The target is ATP synthase subunit delta from Kocuria rhizophila.

Target sequence: MAEASNEPYRPLTVDVDRWAAAATPEIAHQLFEIVDIVDANGALRRALTDPSRSGEDRARLVHTLLDGRANEVAVDIVAELASQRSATERQLGDGIERTAVLVAAAAAENRGGGHALEALVDDLIRFKSMLDRSADVQRAFSDSRASAEAKVTLARRLAHTESDEAALLIERAVSAPRGSLPGRLLEQFAQWVADRQQRWIARVETARPLGEEQLARLQDGLNRLYGRDLKLTTETNPSLVGGLRVQVGEEIIDGSLTHRLGQLQQRIGA

Starting nanobody sequence, numbered sequentially rather than by an antibody scheme: QVQLQESGGGLVQAGGSLRLSCAASGSISNIRFVGWYRQAPGKQREFVAISSSSIKIYAGSVKGRFTISRDNAKNTVYLQMNSLEPEDTAVYYCNVKRNGKQYWGQGTQVTVSA

The predicted pose of the binder on its target:
């Protein structure tokens, strides 16, 4: 948790979609283990966040330490985060933590699409709600004398999750809150997963309703363009110039996508 | 509440090997993060090797020569040190982390002669 300060604080970020196809719960787990290593070793943390080194030198240090020792994807993520300028020594660990959550979300998505992401958020929120309603449970997870394993065991008894991703994130929040409270951390994890869900929605406006076959071709073209499966939501807008508008996150695509889809259709021989 | 006791240090000729042990006592079934550090005379303590459940990392000066391992049934952490060099001369410390607290052993002296 960032110290009390008037300056804005944000974790370091990377574009998780660069690695999303390879995401697994094990990669997320290794990212959390790397957070623990960085937190426990001040000299290492200072070397990886040293502003007097170039970002390239910090990334090279990550590879020197972790190549052959952790999953290649986890190493690449940590190296990219370390290459960025940190305002505080804590910021790297916070960035790795956030990225681990997003990798867990991508892993759930690989397993079960948007429904798996919704279930992940639901599991996190449900566990937080249970925690909020019980002072006894809050005290158990806040007890510094209890082992991390004891807290994980308790969380497994209390949580009713059906996914490895949900179990991983709940167990992490209760056993390694890193100066935060478990409930606050669960809410933060849920928010990061939910933010990713909105990037999966493609809002499609058309002048006239699309037929099933047209929608399938649009879906395929958009999936290829973004490199992932998108959930299309459609709206009809008779006043739309150009016939088609698509919004994915903050990006808006118009007429040029329709042209590209037409070109693809011609190449396939339709 | 974790007590750590290192052993296995001593005098060895360059090119030789030593195996350090760190025996932990008390309720340590929950130790998931262990490390070895060293401090040469007149220098700051530096990390040598760190192990979590699936990741092991090493200082560049010892990579390829040293291996950290653990035996959870015996609650013991090991550091196998091969191809020792005089620059490896230092007091070696075992370290574990539990619930945000760090625990250190008293250290064991390793001296590598030319």

All structures and binding outcomes below are computed predictions, and none has been measured.

## Design 1: I50Y

Binder I50, in CDR2, packs against target I37 and N41. With I50Y, predicted target binding is diminished. The variant has no reliable pose, so its contacts cannot be read, but a tyrosine ring may be too large for the space beside this target helix. The starting sequence remains the working design, on which the next replacement is made.

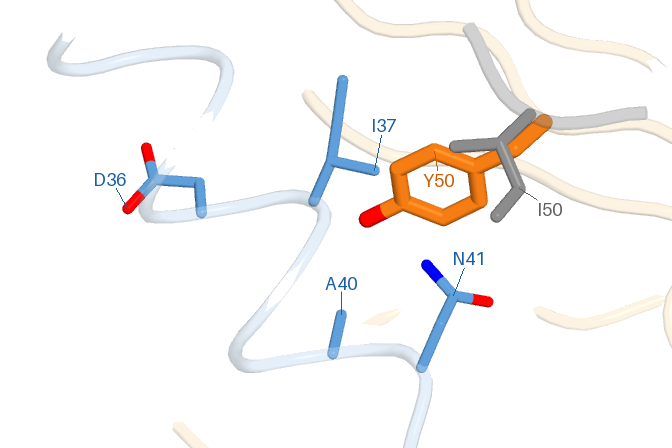
I50Y near target D36, I37, A40 and N41, with the old side chain gray, the new one orange and target residues blue. In every panel, a dashed line is a polar contact in that particular model; the text counts only contacts that most of the models share.

## Design 2: I31A+S54T

Binder I31, in CDR1, has no steady target contact, while S54, in CDR2, hydrogen bonds to target E33 through both side chain and backbone. In the model, I31A+S54T renders the binder stickier toward the target.

A31 also stays off the target. T54 keeps the bonds to E33, packs against it and adds a hydrogen bond to target Q30. Binder S53 gains a backbone bond to E33 and binder R32 packs on target D36, although binder I55 leaves target I37. Threonine plausibly helps by keeping the hydroxyl while adding a methyl group, but neither replacement is tested alone. Both enter the working design.

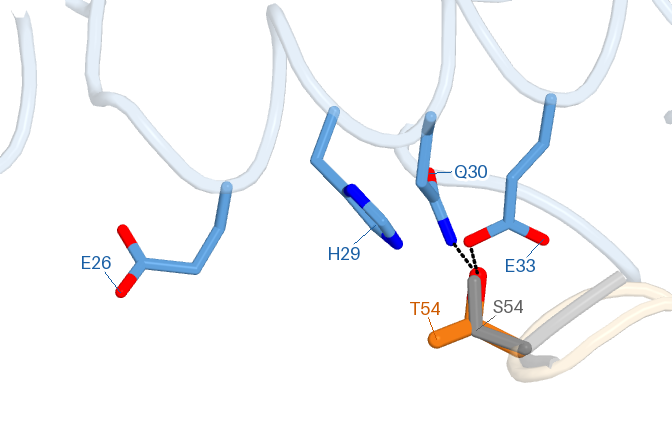
S54T with target E26, H29, Q30 and E33.

## Design 3: N30P+S52K

Binder N30, in CDR1, hydrogen bonds to and packs on target E149, and S52, in CDR2, does the same with target E33. Placed in the working design, N30P+S52K shifts predicted binding very unfavorably.

No dependable pose emerges. Proline removes a polar side chain and constrains the loop, while lysine, despite a charge complementary to E33, may be too long to stand in for a closely fitted hydroxyl. Either could be responsible, and neither is kept.

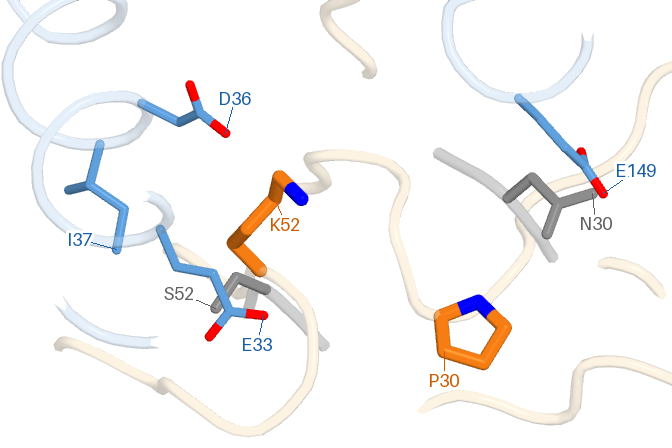
S52K and N30P with target E33, D36, I37 and E149.

## Design 4: S53R+T54K

Binder S53 and T54 both hydrogen bond to target E33 through side chain and backbone, and T54 also bonds to target Q30. Relative to the working design, S53R+T54K is predicted to bind far worse.

The model cannot place this variant with confidence. Two long cationic side chains probably cannot reproduce the short-range hydrogen bonds around E33, even though that residue is acidic. The pair is discarded.

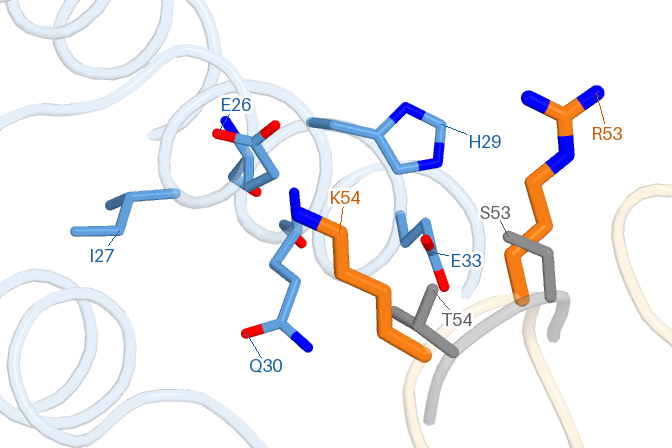
T54K and S53R, laid onto the earlier design's pose, with target E26, I27, H29, Q30 and E33.

## Design 5: N30D+S52T

The replacements fall again on binder N30, which contacts target E149, and binder S52, which contacts target E33. For the N30D+S52T variant, the modelled interface binds far better.

D30 hydrogen bonds to target S147 and still packs on E149, despite their like charges. T52 keeps the bond to E33 and extends its packing to target I37. Binder I57 now also packs on I37, and binder R32 trades packing on target D36 for target S175. Both replacements nearly preserve side-chain size, which may let them add contacts without disturbing the loops, though their shares cannot be separated. This becomes the working design.

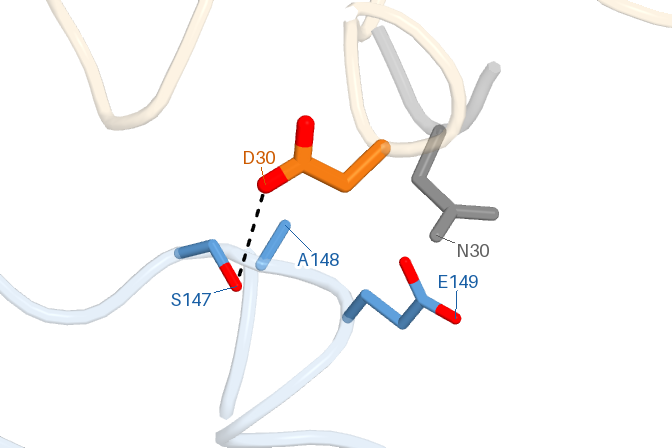
N30D with target S147, A148 and E149.

## Design 6: F33W+I57L

Binder F33, in CDR1, packs on target D36 and A40, and binder I57, in CDR2, packs on target I37. With F33W+I57L, computed target binding is sharply diminished.

The variant lacks a trustworthy pose. The larger indole may crowd the helix face, or leucine's different branching may fit poorly against I37, so hydrophobic character alone appears insufficient here. Neither replacement is retained.

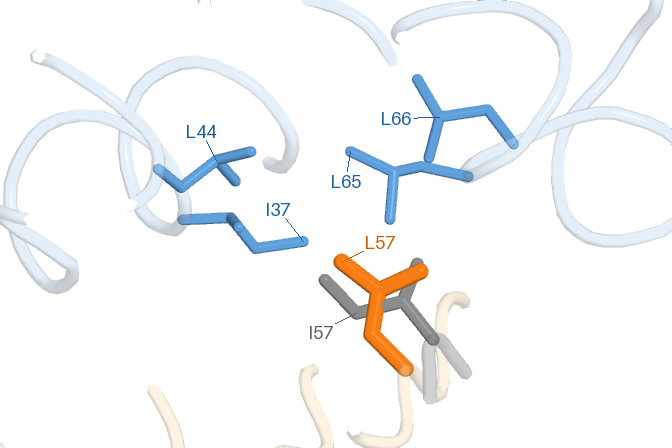
I57L with target I37, L44, L65 and L66.

## Design 7: S29K

Binder S29, in CDR1, only grazes target E149. S29K is expected to leave the binder no more or less sticky toward the target. The lysine remains just as marginal and forms no salt bridge, which suggests that an opposite charge at this edge adds little. The working design keeps S29.

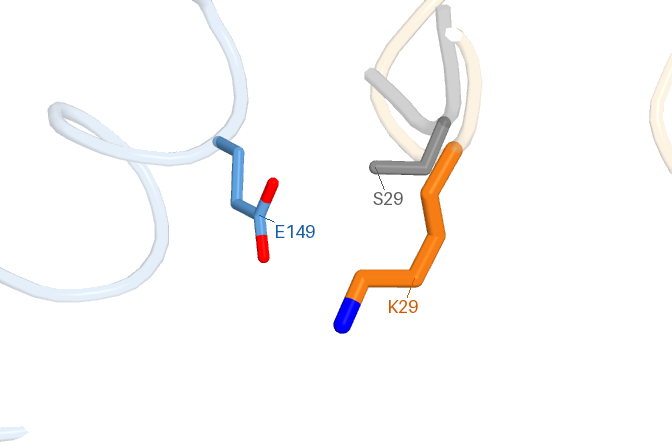
S29K with target E149.

## Design 8: S53R

In the working design, binder S53 hydrogen bonds to target H29 and E33. Placed there alone, S53R leaves predicted binding about where it was.

R53 loses the bonds to E33 but bonds to and packs on H29, which may compensate. This tolerance points to T54K, or the combination, as the problem in design 4, although the background has changed since then. S53 stays.

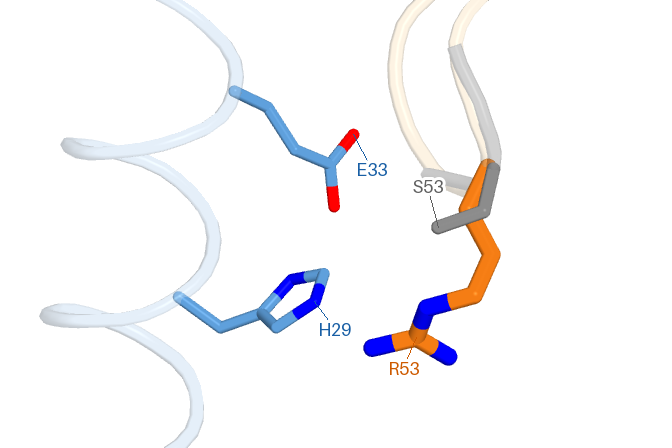
S53R with target H29 and E33.

## Design 9: D30E

Binder D30 hydrogen bonds to target S147 and packs on the like-charged target E149. Relative to the working design, D30E is predicted to bind about the same.

The longer E30 stays against E149 but loses the S147 bond, while binder R32 regains packing on target D36. The S147 bond therefore seems dispensable, or is offset by that packing. D30 is retained.

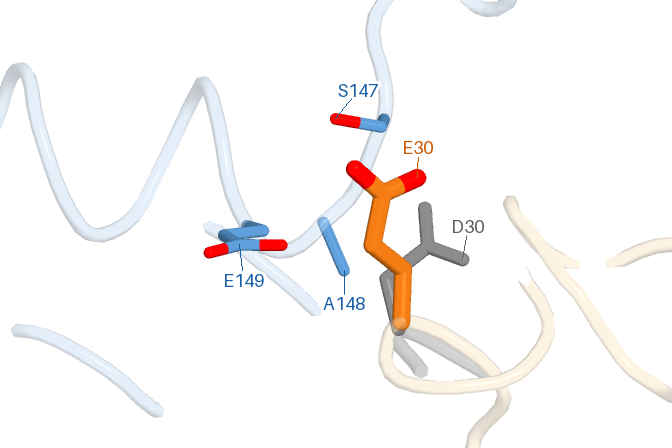
D30E with target S147, A148 and E149.

## Design 10: S29I+R98E

Binder S29 lies at the fringe of target E149, and binder R98, in CDR3, only brushes target S147. For the S29I+R98E variant, the modelled interface binds essentially no differently.

I29 makes no steady contact, whereas E98 packs on S147 and hydrogen bonds to the backbone of target A148. Binder F33, I57 and N99 gain contacts with target I37, L65 and K151, respectively. However, binder D30 loses its bond to S147, and binder R32 loses its packing and backbone bond with target S175. Gains and losses may cancel, and the pair is not adopted.

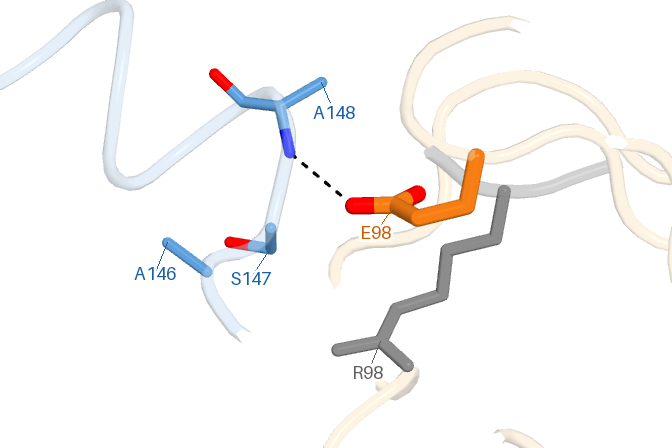
R98E with target A146, S147 and A148.

## Design 11: R32D

Binder R32, in CDR1, forms a salt bridge with target D36, hydrogen bonds to and packs on target S175, and lies near the like-charged target R172. With R32D, predicted target binding is greatly diminished.

D32 loses the salt bridge and the S175 contacts, and puts a negative charge beside D36. Repulsion and shorter reach probably outweigh any relief from removing a positive charge near R172. The working design keeps R32.

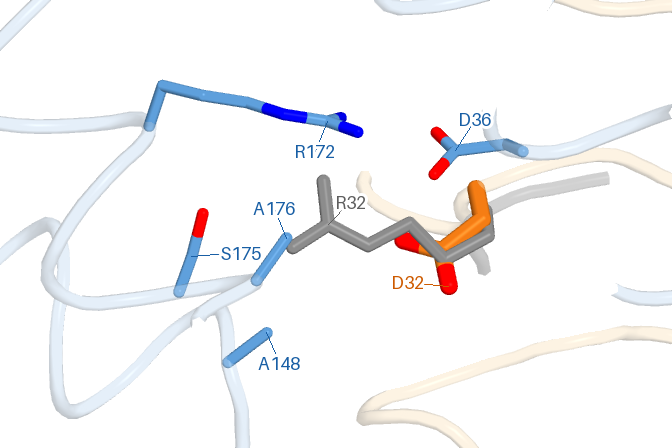
R32D with target D36, A148, R172, S175 and A176.

## Design 12: K97I

Binder K97, in CDR3, makes only glancing contact with target A40. In the model, K97I renders the binder neither more nor less sticky.

I97 is equally peripheral. Binder D30 gains bonds to the backbone of target A148 and E149, and binder F33 packs on target I37, while binder R32 loses packing on target S175. The lysine's charge appears unnecessary, but the replacement is not carried forward.

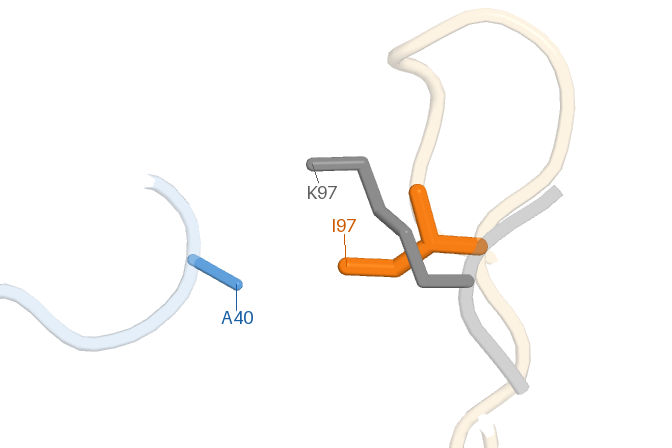
K97I with target A40.

## Design 13: F33L

Binder F33 rests against target D36 and A40. Placed in the working design, F33L shifts predicted binding favorably.

L33 keeps the D36 contact and packs on target I37 instead of A40. Around it, binder R32 gains packing on D36, binder I50 moves from I37 to target N41, binder I57 leaves I37, and binder Y37 loses a hydrogen bond to N41. A smaller aliphatic side chain may fit this helix face better than a ring, consistent with the tryptophan-containing design 6. F33L joins the working design.

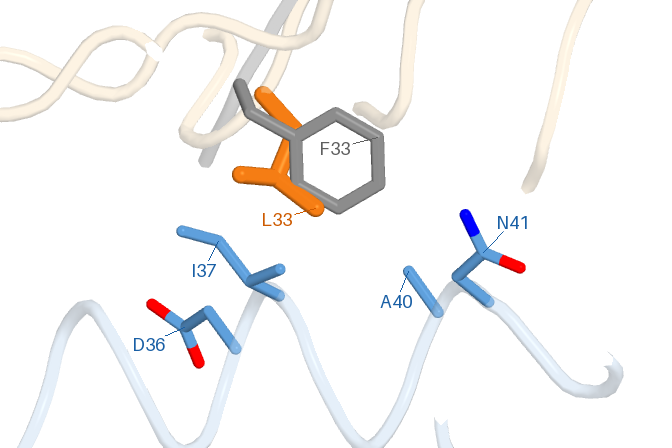
F33L with target D36, I37, A40 and N41.

## Design 14: S29R+K56V

Binder S29 and binder K56, in CDR2, only skim target E149 and R69, respectively. Relative to the working design, S29R+K56V is expected to bind about the same. Both new side chains remain marginal, so adding a positive charge near E149 and removing one near R69 probably happen too far out to matter. Neither is kept.

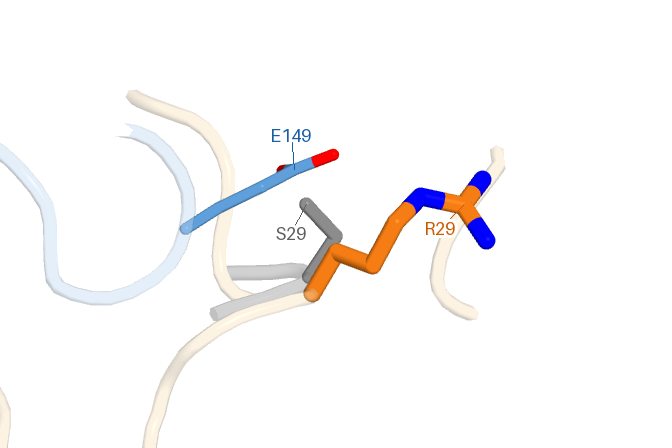
S29R with target E149.

## Design 15: T52K+I55R

Binder T52 hydrogen bonds to target E33 and packs on E33 and I37, while binder I55, in CDR2, packs on target Q30, I34 and A70. For the T52K+I55R variant, the computed interface binds far worse.

No reliable pose is found. Lysine at 52 again appears in a strongly disfavored pair, and arginine at 55 would bring charge into a largely nonpolar patch. Either could explain the loss, and the working design is unchanged.

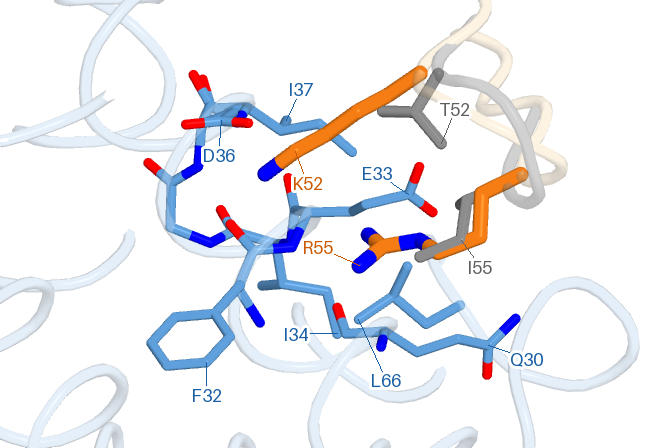
I55R and T52K, laid onto the earlier design's pose, with target Q30, F32, E33, I34, V35, D36, I37 and L66.

## Design 16: I55W+N99D

Binder I55 sits against target Q30, I34 and A70, and binder N99, in CDR3, lightly touches the target loop from S144 to A148. With I55W+N99D, predicted target binding is strongly diminished.

The pose is again uncertain. Tryptophan may overfill the space that isoleucine occupies, while aspartate removes a side-chain donor that could bond to the loop's backbone. The effects are not separated, and both replacements are dropped.

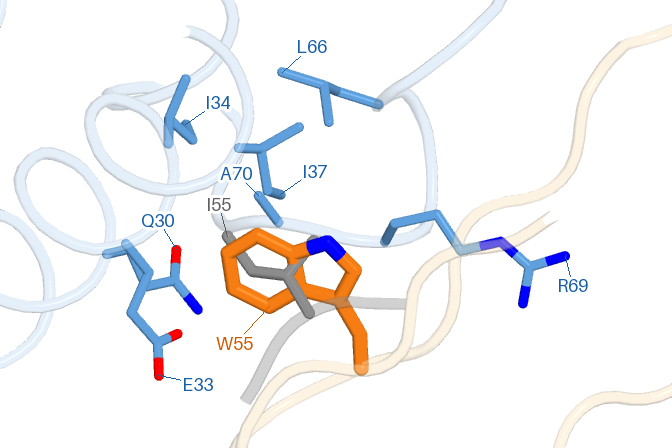
I55W with target Q30, E33, I34, I37, L66, R69 and A70.

## Design 17: T52S+K97L

Binder T52 bonds to target E33 and packs on E33 and I37, and binder K97 lies at the margin of target A40. In the model, T52S+K97L renders the binder stickier toward the target.

S52, the starting residue, keeps the E33 contacts but not I37, and L97 has no steady target contact. Binder I55 picks up I37, binder Q102 packs on A40, and binder D30 packs on target A148 and is no longer close to the charge of target E149. The benefit may be indirect, since the replaced residues' own contacts do not explain it. Both replacements are kept.

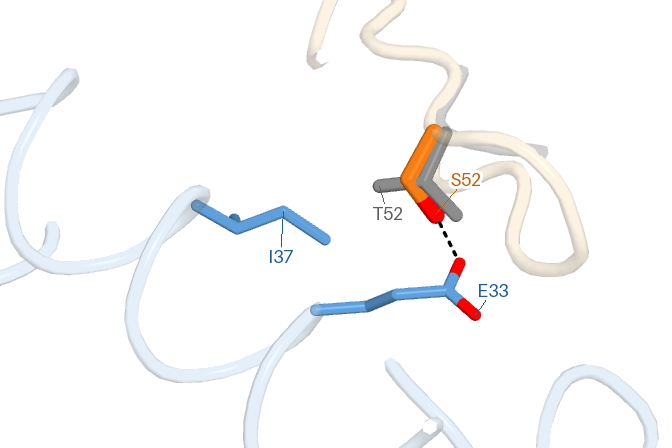
T52S with target E33 and I37.

## What the predictions favor

The best design overall is design 17, which carries N30D+I31A+F33L+S54T+K97L. It has a confidently modelled interface and is predicted to bind far better than the starting nanobody.

Final sequence: QVQLQESGGGLVQAGGSLRLSCAASGSISDARLVGWYRQAPGKQREFVAISSSTIKIYAGSVKGRFTISRDNAKNTVYLQMNSLEPEDTAVYYCNVLRNGKQYWGQGTQVTVSA

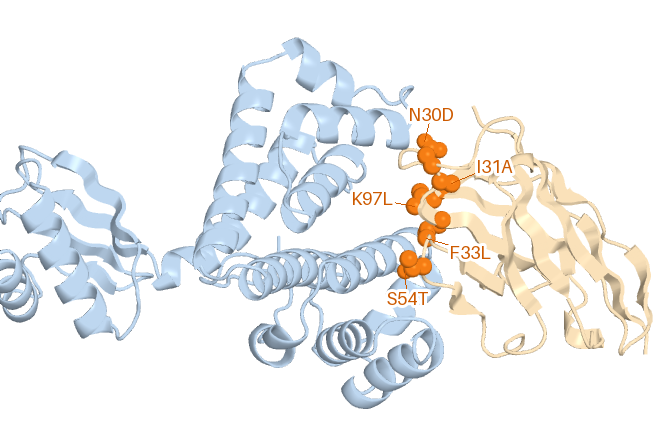
The whole final complex, with the target pale blue, the binder pale orange and side chains that differ from the start as orange spheres.

The predictions favor small hydroxyl residues in CDR2 around target E33: serine or threonine at binder 52, serine at 53 (where arginine is tolerated) and threonine at 54. They favor arginine at binder 32, pairing with target D36 and reaching S175. Along the same target helix, medium aliphatic side chains suit binder 33, 50 and 55, with leucine against D36 and I37, and isoleucines against N41 and the patch formed by I34, I37 and A70. At target S147 to E149, binder 30 accepts aspartate or glutamate, and binder N99 bonds to the target backbone. Binder 29, 56 and 98 appear permissive.

The clearest replacements to avoid are aspartate at binder 32 and tyrosine at 50, each disfavored alone. Lysine at 52 or 54, arginine or tryptophan at 55, tryptophan at 33, proline at 30, leucine at 57 and aspartate at 99 are suspect, but appear only in pairs. Overall, the predictions favor close fit and well-placed hydrogen bonds over added bulk or extra positive charge near the target's acidic residues.